The target was acyl carrier protein from Lactococcus lactis subsp. cremoris, with the sequence: MAVFEKVQDIIVDELGKEKEEVTLETSFEELDADSLDLFQIINDIEDEFDVEVDTEADMKTVADLVKYVENNK

The starting binder was an antibody Fv, with the sequence: VH: QVQLQQSGPRLVRPSQTLSLTCAISGDLISRGLNLLSWIRQSPSRGLEWLGRTMSGLIRINEYAVSVKSRITVNPDTSRNQFTLQLNSVTPEDTALYYCARMVLLLGSQLEFYWGQGTLVTVSS VL: QSALTQPASVSGSPGQSITISCTGTSSLFKRLNNLTWYQQHPDKAPKVLLYYTDMRASGVSSRFSGSKSGNTASLTISGLQAEDQADYHCSSRASPGEQVFGGGTKLTVL

Predicted complex (target, then binder):
Amino acid sequence: MAVFEKVQDIIVDELGKEKEEVTLETSFEELDADSLDLFQIINDIEDEFDVEVDTEADMKTVADLVKYVENNK
Amino acid sequence: QVQLQQSGPRLVRPSQTLSLTCAISGDLISRGLNLLSWIRQSPSRGLEWLGRTMSGLIRINEYAVSVKSRITVNPDTSRNQFTLQLNSVTPEDTALYYCARMVLLLGSQLEFYWGQGTLVTVSS
Amino acid sequence: QSALTQPASVSGSPGQSITISCTGTSSLFKRLNNLTWYQQHPDKAPKVLLYYTDMRASGVSSRFSGSKSGNTASLTISGLQAEDQADYHCSSRASPGEQVFGGGTKLTVL
């Protein structure tokens, strides 16, 4: 399963969204997630890929997160 | 070893701005995904969450409805600290103010830290 | 009045188990990942005991456990000890991004 598809599944599951609502171009602001939702999403990504997300990265979209995971897994 | 040390005034006059600082020692504020929060406590209202800022993935500020028009929480990574500004204070803002940090580390480990508290009196 | 309801006080004897409840609306319990329990001794800052309903914070004794049923979360302290005498608070989400605390419970160890 590609990194995007796993990331998409995590976001869909945590936020109760539809898969069509979560694309590479989707911004985190558009997801209407609060800080605690994002903590849980990042926690699930770190568990899934065994990575540590850099707190100084300025990630705005799902694509940014996918690229980060691909570069650090 | 990680400690949150608070500083700021203990007496503020009505209509002024209350400014408090929370300095982190023993760790970098930039390590991990962070929620940096302010909570206050009074006999009449108990514990009351005021607001927080998240940094790392994106910057998100979240404030309690009761204070959202008057509050700002800011991180300062260069000084390894974060601040509270509460504008236009009244005697109802008299309380014991706490800063708190929740940091997410690898392996689903959450760490929690609280400052020792700053009693702030708002009075003429 | 808090959106989360806790008993004002509970008491128990050393060695017993006690349970402190935290009851709210269904909306407050929809996001279980935010339900947190705190212990606060006199003149001290609160300390996180449990987060995500039942996860113990680092260094917290296994005598502390949590559960949820319907719109009530419970903190259970087994093998009660004198140092457990403190105030206990629950917190959860009131709306997206906003957090609320219960009114607190004073535990007396007799």

The site was an acidic, largely helical surface with a hydrophobic centre formed by target Phe28, Leu38, Phe39 and Ile42. Nonpolar heavy-chain residues covered this centre, while light-chain arginines paired with target Asp34 and Asp37 at one edge. Target Glu46 and Asp47 lay further along the helix.

Numbering is sequential along each chain rather than following an antibody scheme, and residues not assigned to the heavy or light chain are the target's. All structures and binding outcomes described here were predicted by computation, and none came from an assay.

## Candidate 1

Heavy-chain Leu106Val shortened a CDR-H3 residue that grazed target Glu46, Val51 and Glu52. It was expected to make little difference, and the starting binder remained the working design. Valine kept no steady contact, suggesting that the leucine's marginal contacts contributed little.

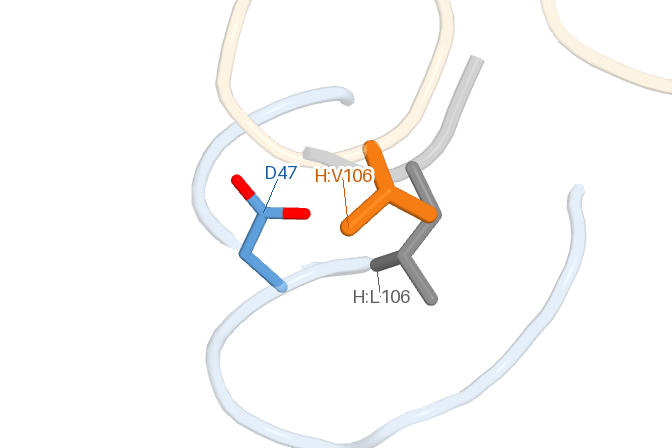
Heavy-chain Leu106Val is shown near target Asp47, with the old binder laid onto the new pose, the old side chain gray, the new one orange and the target blue. Throughout, dashed lines are the polar contacts of just the one model drawn; the description keeps to bonds found in a majority of the models.

## Candidate 2

Light-chain Arg93Ala removed a CDR-L3 side chain that formed salt bridges with target Asp34 and Asp37 and rested against Leu36. Predicted binding was about the same, and the substitution was not kept. Alanine lost these contacts, but heavy-chain Arg52 gained a salt bridge to Asp34, which may have compensated.

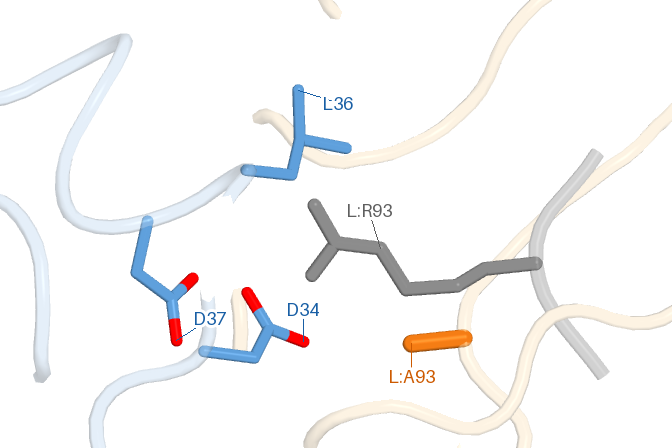
Light-chain Arg93Ala is shown with target Asp34, Leu36 and Asp37.

## Candidate 3

Heavy-chain Leu35Gly + Gly56Tyr changed a CDR-H1 leucine lying against target Phe39 and a CDR-H2 glycine that skimmed Thr55, Glu56 and Ala57. The pair was expected to hurt and was discarded. The tyrosine met Ile42, Val53 and Thr55 and hydrogen-bonded to Glu46 and the Val53 backbone, while the new glycine lost Phe39. Uncovering that ring may have cost more than the tyrosine supplied, although neither substitution was tested alone.

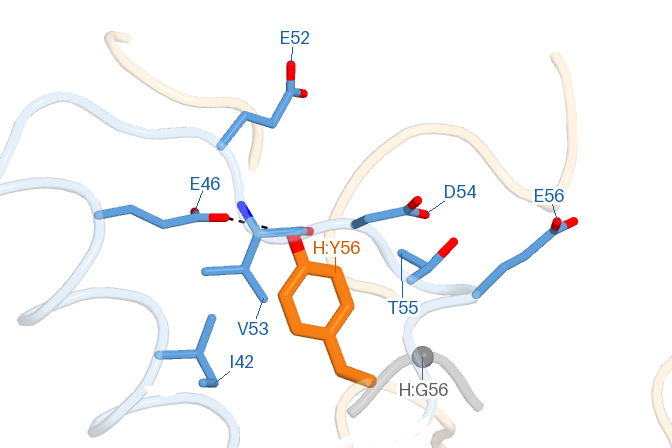
Heavy-chain Gly56Tyr is shown among target residues including Ile42, Glu46, Val53 and Thr55.

## Candidate 4

In heavy-chain Ser30Lys + Leu105Arg, the CDR-H1 serine had touched and hydrogen-bonded to target Glu56, and the CDR-H3 leucine had brushed Glu46. The pair was expected neither to help nor to hurt, so the working design stood. The lysine made a backbone hydrogen bond to Thr55, and the arginine found no steady partner. Neither formed a salt bridge, suggesting that positive charge alone was insufficient even against an acidic target.

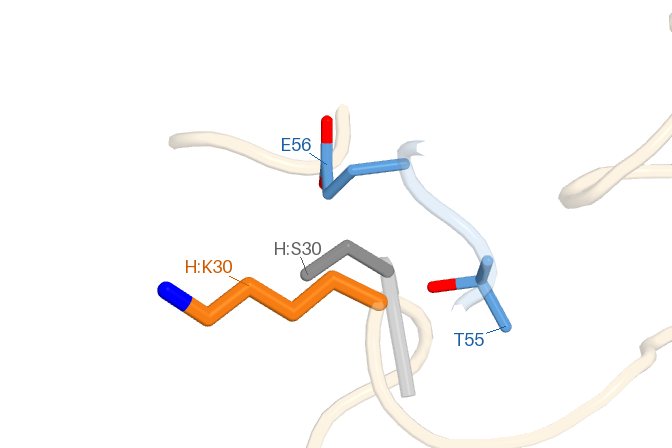
Heavy-chain Ser30Lys is shown beside target Thr55 and Glu56.

## Candidate 5

Light-chain Arg93Lys exchanged the arginine contacting target Asp34, Leu36 and Asp37 for another basic residue. No appreciable change in binding was expected, and arginine was retained. Lysine lost the Leu36 contact but preserved both salt bridges, which probably made it a close equivalent.

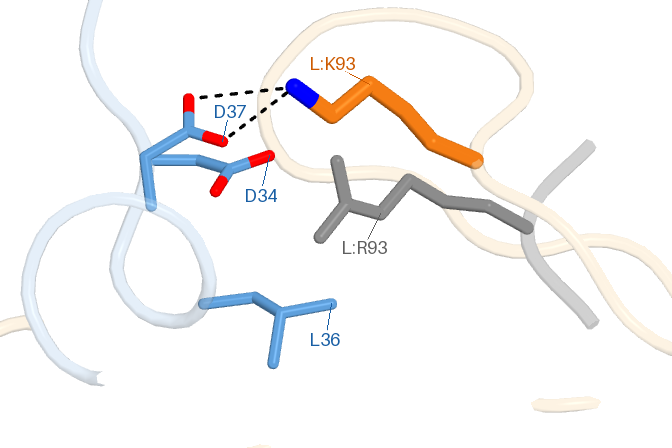
Light-chain Arg93Lys is shown with target Asp34, Leu36 and Asp37.

## Candidate 6

Heavy-chain Ile58Met + Leu106Gly altered a CDR-H2 isoleucine seated against target Phe28 and Leu38, along with the leucine grazing Glu46, Val51 and Glu52. The expected effect was neutral, and neither was adopted. Methionine kept Phe28 but lost Leu38, while glycine only just reached Glu52. One nonpolar side chain could apparently stand in for another beside Phe28.

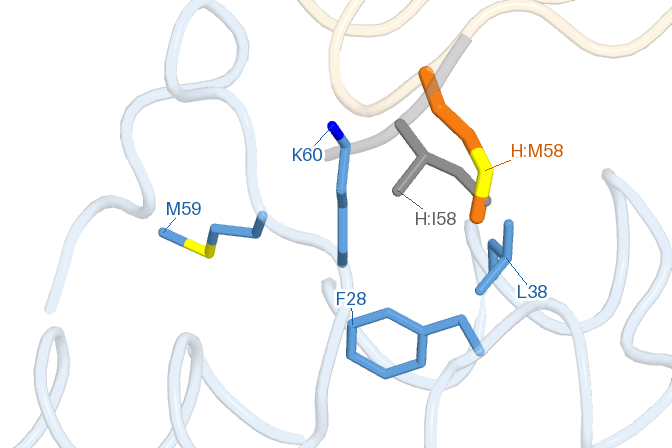
Heavy-chain Ile58Met is shown with target Phe28, Leu38, Met59 and Lys60.

## Candidate 7

Heavy-chain Arg52Glu + light-chain Pro96Arg replaced a CDR-H2 arginine hydrogen-bonded to target Ser35 and a CDR-L3 proline in faint contact with Asp34. This combination was expected to hurt and was set aside. The complex could not be modelled with confidence, so there were no new contacts to interpret. Repulsion between the glutamate and the acidic surface around Asp34 was plausible, but the loss of proline could also have contributed.

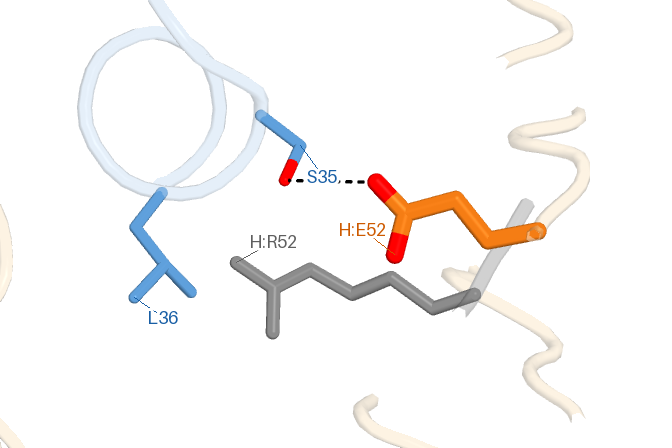
Heavy-chain Arg52Glu is shown near target Ser35 and Leu36.

## Candidate 8

Light-chain Arg93His put a shorter, mostly uncharged ring in place of the arginine bridging target Asp34 and Asp37. Predicted binding held level, leaving the working design unchanged. Histidine hydrogen-bonded to Asp34 and lay against both it and Leu36. Heavy-chain Arg52 again paired with Asp34, possibly offsetting the lost charge.

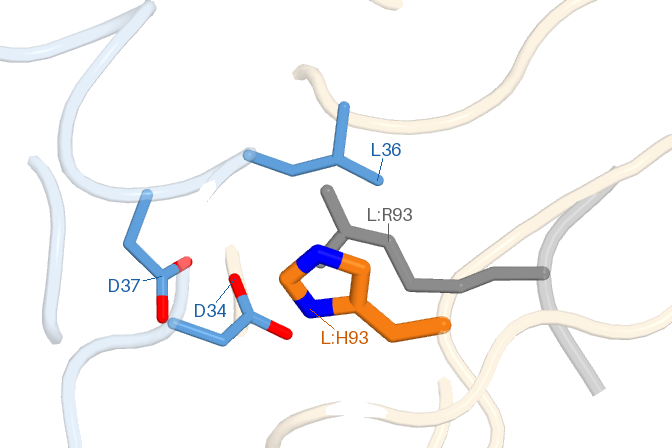
Light-chain Arg93His is shown with target Asp34, Leu36 and Asp37.

## Candidate 9

Heavy-chain Leu106His introduced a polar ring where leucine had loosely met target Glu46, Val51 and Glu52. It was expected to have little effect and was not carried forward. Histidine settled against Glu52 and Val53. Since valine and glycine had also been tolerated, contact at this rim seemed to matter little.

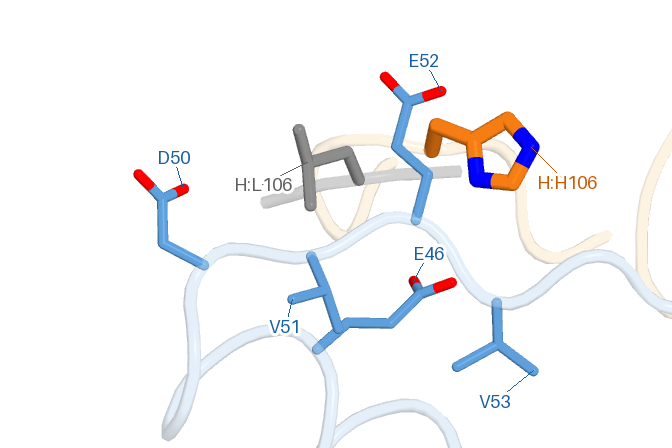
Heavy-chain Leu106His is shown with target Glu46, Asp50, Val51, Glu52 and Val53.

## Candidate 10

Light-chain Pro96Lys changed only the proline that brushed target Asp34. Neither benefit nor harm was expected, and proline stayed. Lysine formed a salt bridge with Asp32, perhaps too exposed to water to add much. This tolerance of a basic residue pointed tentatively to the heavy-chain glutamate as the liability in candidate 7.

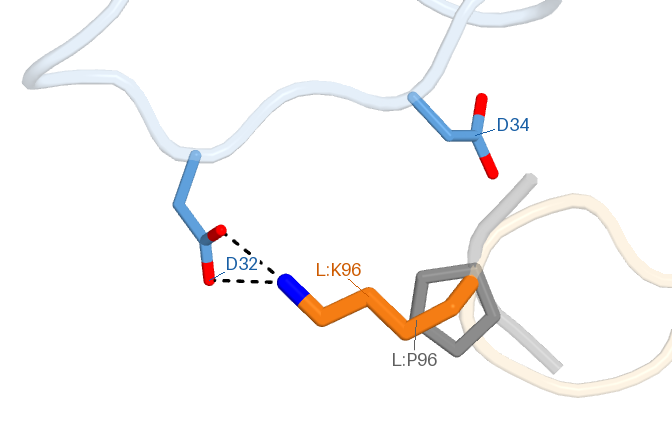
Light-chain Pro96Lys is shown beside target Asp32 and Asp34.

## Candidate 11

Heavy-chain Leu104Arg replaced a CDR-H3 leucine resting on target Phe39, Ile42 and Asn43. The substitution was expected to help, and it entered the working design. Arginine gave up Phe39 and Ile42 but stayed against Asn43, hydrogen-bonded to its side chain and backbone, and formed salt bridges with Glu46 and Asp47. Elsewhere, light-chain Tyr52 gained contact with Gln40. The likely advantage was reach, as a long basic side chain could extend from the edge of the hydrophobic centre to two adjacent carboxylates.

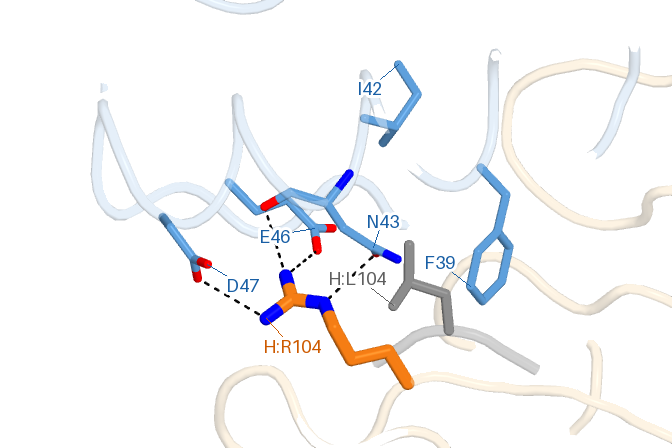
Heavy-chain Leu104Arg is shown with target Phe39, Ile42, Asn43, Glu46 and Asp47.

## Candidate 12

Heavy-chain Met102Tyr + light-chain Tyr52Thr changed a CDR-H3 methionine lying on target Phe39 and the CDR-L2 tyrosine that touched and hydrogen-bonded to Gln40. Relative to the updated working design, the pair was expected to hurt, and it was dropped. The new tyrosine contacted Leu36 instead of Phe39, and threonine scarcely reached Gln40. Either loss could have been responsible, although the withdrawal from Phe39 recalled candidate 3.

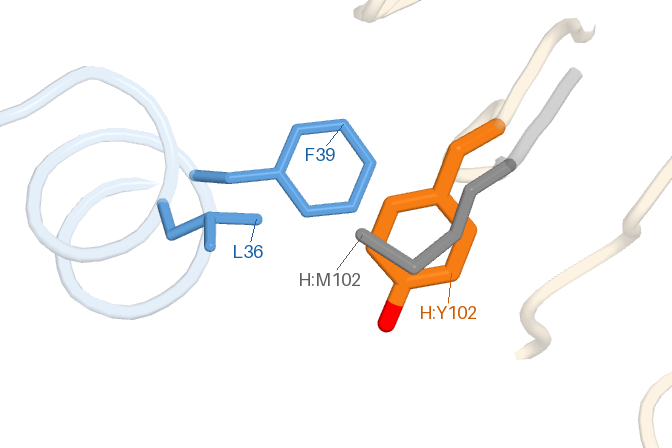
Heavy-chain Met102Tyr is shown with target Leu36 and Phe39.

## Candidate 13

Heavy-chain Met54Leu altered a CDR-H2 residue nestled against target Ser35, Leu38 and Phe39. Binding was expected to stay much the same, so methionine remained. Leucine lost Leu38 but kept Ser35 and Phe39, which apparently preserved enough nonpolar cover.

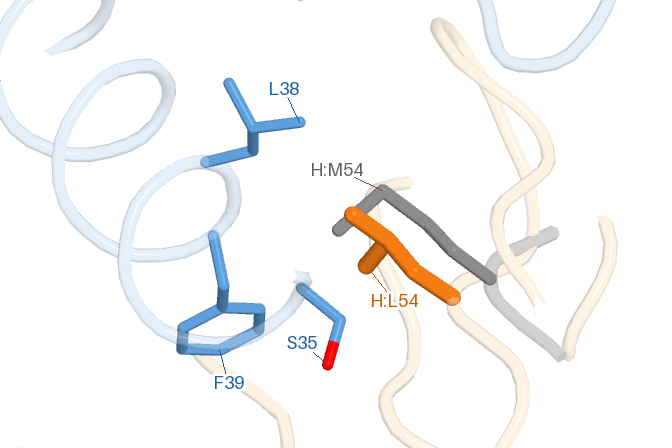
Heavy-chain Met54Leu is shown with target Ser35, Leu38 and Phe39.

## Candidate 14

Light-chain Arg93Tyr replaced the arginine that now lay against target Asp34 and Leu36 while pairing with Asp34 and Asp37. The predicted outcome was again neutral, and the substitution was not adopted. Tyrosine retained only Leu36. Light-chain Arg31 gained a salt bridge to Asp34, suggesting once more that a neighbouring arginine could compensate.

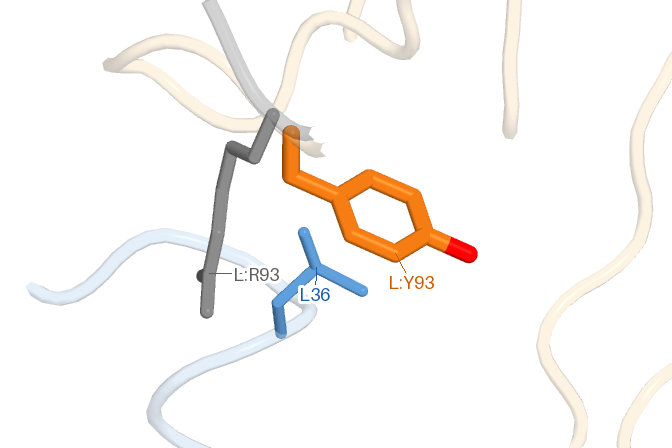
Light-chain Arg93Tyr is shown beside target Leu36, with the old binder laid onto the new pose.

## Candidate 15

Heavy-chain Asn34Ala + light-chain Asn34Tyr replaced asparagines in CDR-H1 and CDR-L1, neither of which had steady target contact. Together they were expected to help, and both joined the working design. The tyrosine rested on Leu36 and hydrogen-bonded to Asp37, the alanine grazed Phe39, and heavy-chain Leu35 gained contact with Leu36. A ring bearing a hydroxyl plausibly suited adjacent nonpolar and acidic residues, but its contribution could not be separated from the alanine's.

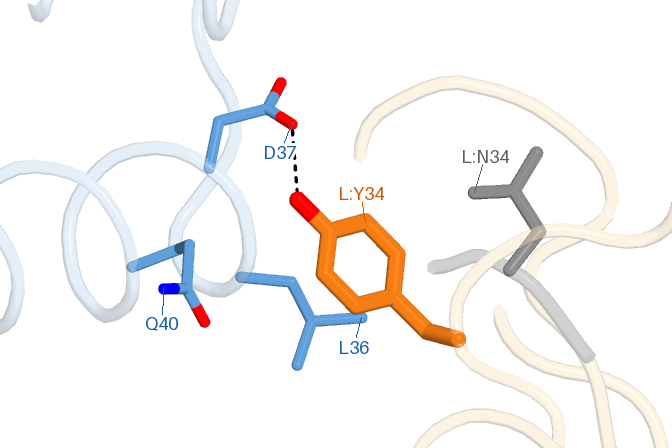
Light-chain Asn34Tyr is shown with target Leu36, Asp37 and Gln40.

## Candidate 16

Heavy-chain Arg52Val + Leu110Ile changed the arginine that hydrogen-bonded to target Ser35 and now touched Leu36, together with a CDR-H3 leucine on Phe39. The pair was expected to help and was carried forward. Valine only brushed Ser35, while isoleucine kept Phe39. Nearby, heavy-chain Arg104 gained contact with Phe39, light-chain Tyr34 closed against Asp37, and light-chain Gln99 reached Leu36. A small neutral residue at heavy-chain position 52 may have allowed a closer fit without the repulsion suspected for glutamate, though the isoleucine could equally have contributed.

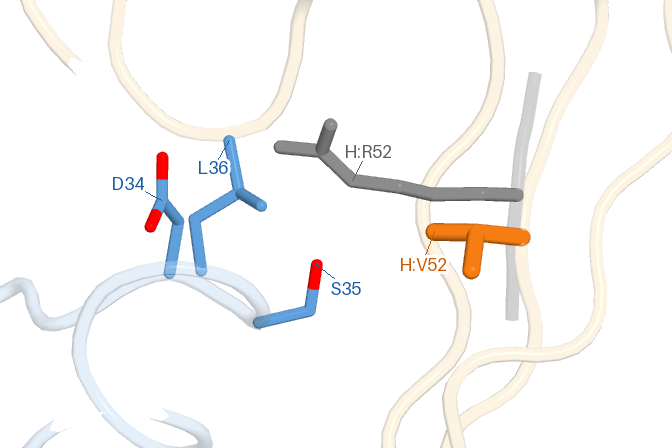
Heavy-chain Arg52Val is shown with target Asp34, Ser35 and Leu36.

## Candidate 17

Light-chain Arg93Lys was tested again, now without heavy-chain Arg52, at a position touching target Asp34 and pairing with Asp34 and Asp37. It was expected to leave binding essentially unchanged, and arginine was kept. Lysine reproduced these contacts, suggesting that either basic residue suited the two aspartates.

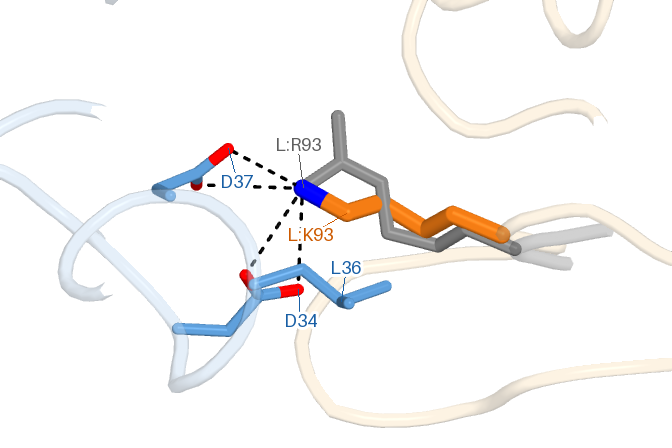
Light-chain Arg93Lys is shown beside target Asp34, Leu36 and Asp37.

## The resulting design and the target's preferences

The best design was candidate 16, with the sequence: VH: QVQLQQSGPRLVRPSQTLSLTCAISGDLISRGLALLSWIRQSPSRGLEWLGVTMSGLIRINEYAVSVKSRITVNPDTSRNQFTLQLNSVTPEDTALYYCARMVRLLGSQIEFYWGQGTLVTVSS VL: QSALTQPASVSGSPGQSITISCTGTSSLFKRLNYLTWYQQHPDKAPKVLLYYTDMRASGVSSRFSGSKSGNTASLTISGLQAEDQADYHCSSRASPGEQVFGGGTKLTVL

It carried heavy-chain Asn34Ala + Arg52Val + Leu104Arg + Leu110Ile and light-chain Asn34Tyr. Its predicted binding was far better than that of the starting design, although the modelled interface was only moderately confident.

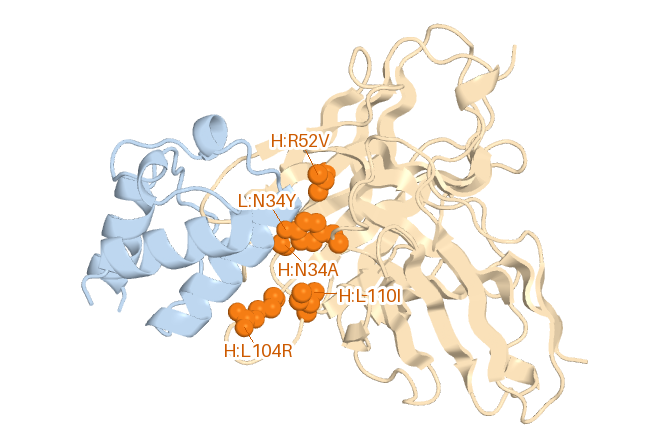
The whole final complex is shown with the target pale blue, the binder pale orange and the side chains that differ from the start as orange spheres.

The predictions favoured nonpolar cover over the centre of the site. Heavy-chain Leu33, Leu35, Met54, Met102 and Ile110 surrounded target Phe39, while heavy-chain Leu57 and Ile58 extended the cover across Phe28, Leu38, Ile42 and Met59. Conservative nonpolar exchanges were tolerated there.

At the edges, the predictions favoured side chains that reached specific partners. The clearest case was arginine at heavy-chain position 104, facing target Asn43, Glu46 and Asp47. Light-chain Tyr34 against target Leu36 and Asp37 was favoured together with heavy-chain Ala34, as was the small, neutral heavy-chain Val52 together with heavy-chain Ile110. Light-chain position 93 paired with target Asp34 and Asp37 when basic but accepted uncharged residues, at least while heavy-chain Arg52 was present. Heavy-chain position 106 showed no preference, and added positive charge at heavy-chain positions 30 and 105 or light-chain position 96 brought no predicted gain.

The predictions argued against withdrawing heavy-chain position 35 or 102 from target Phe39, shortening light-chain Tyr52, and placing an acid at heavy-chain position 52, although each of these cautions rested on a paired substitution.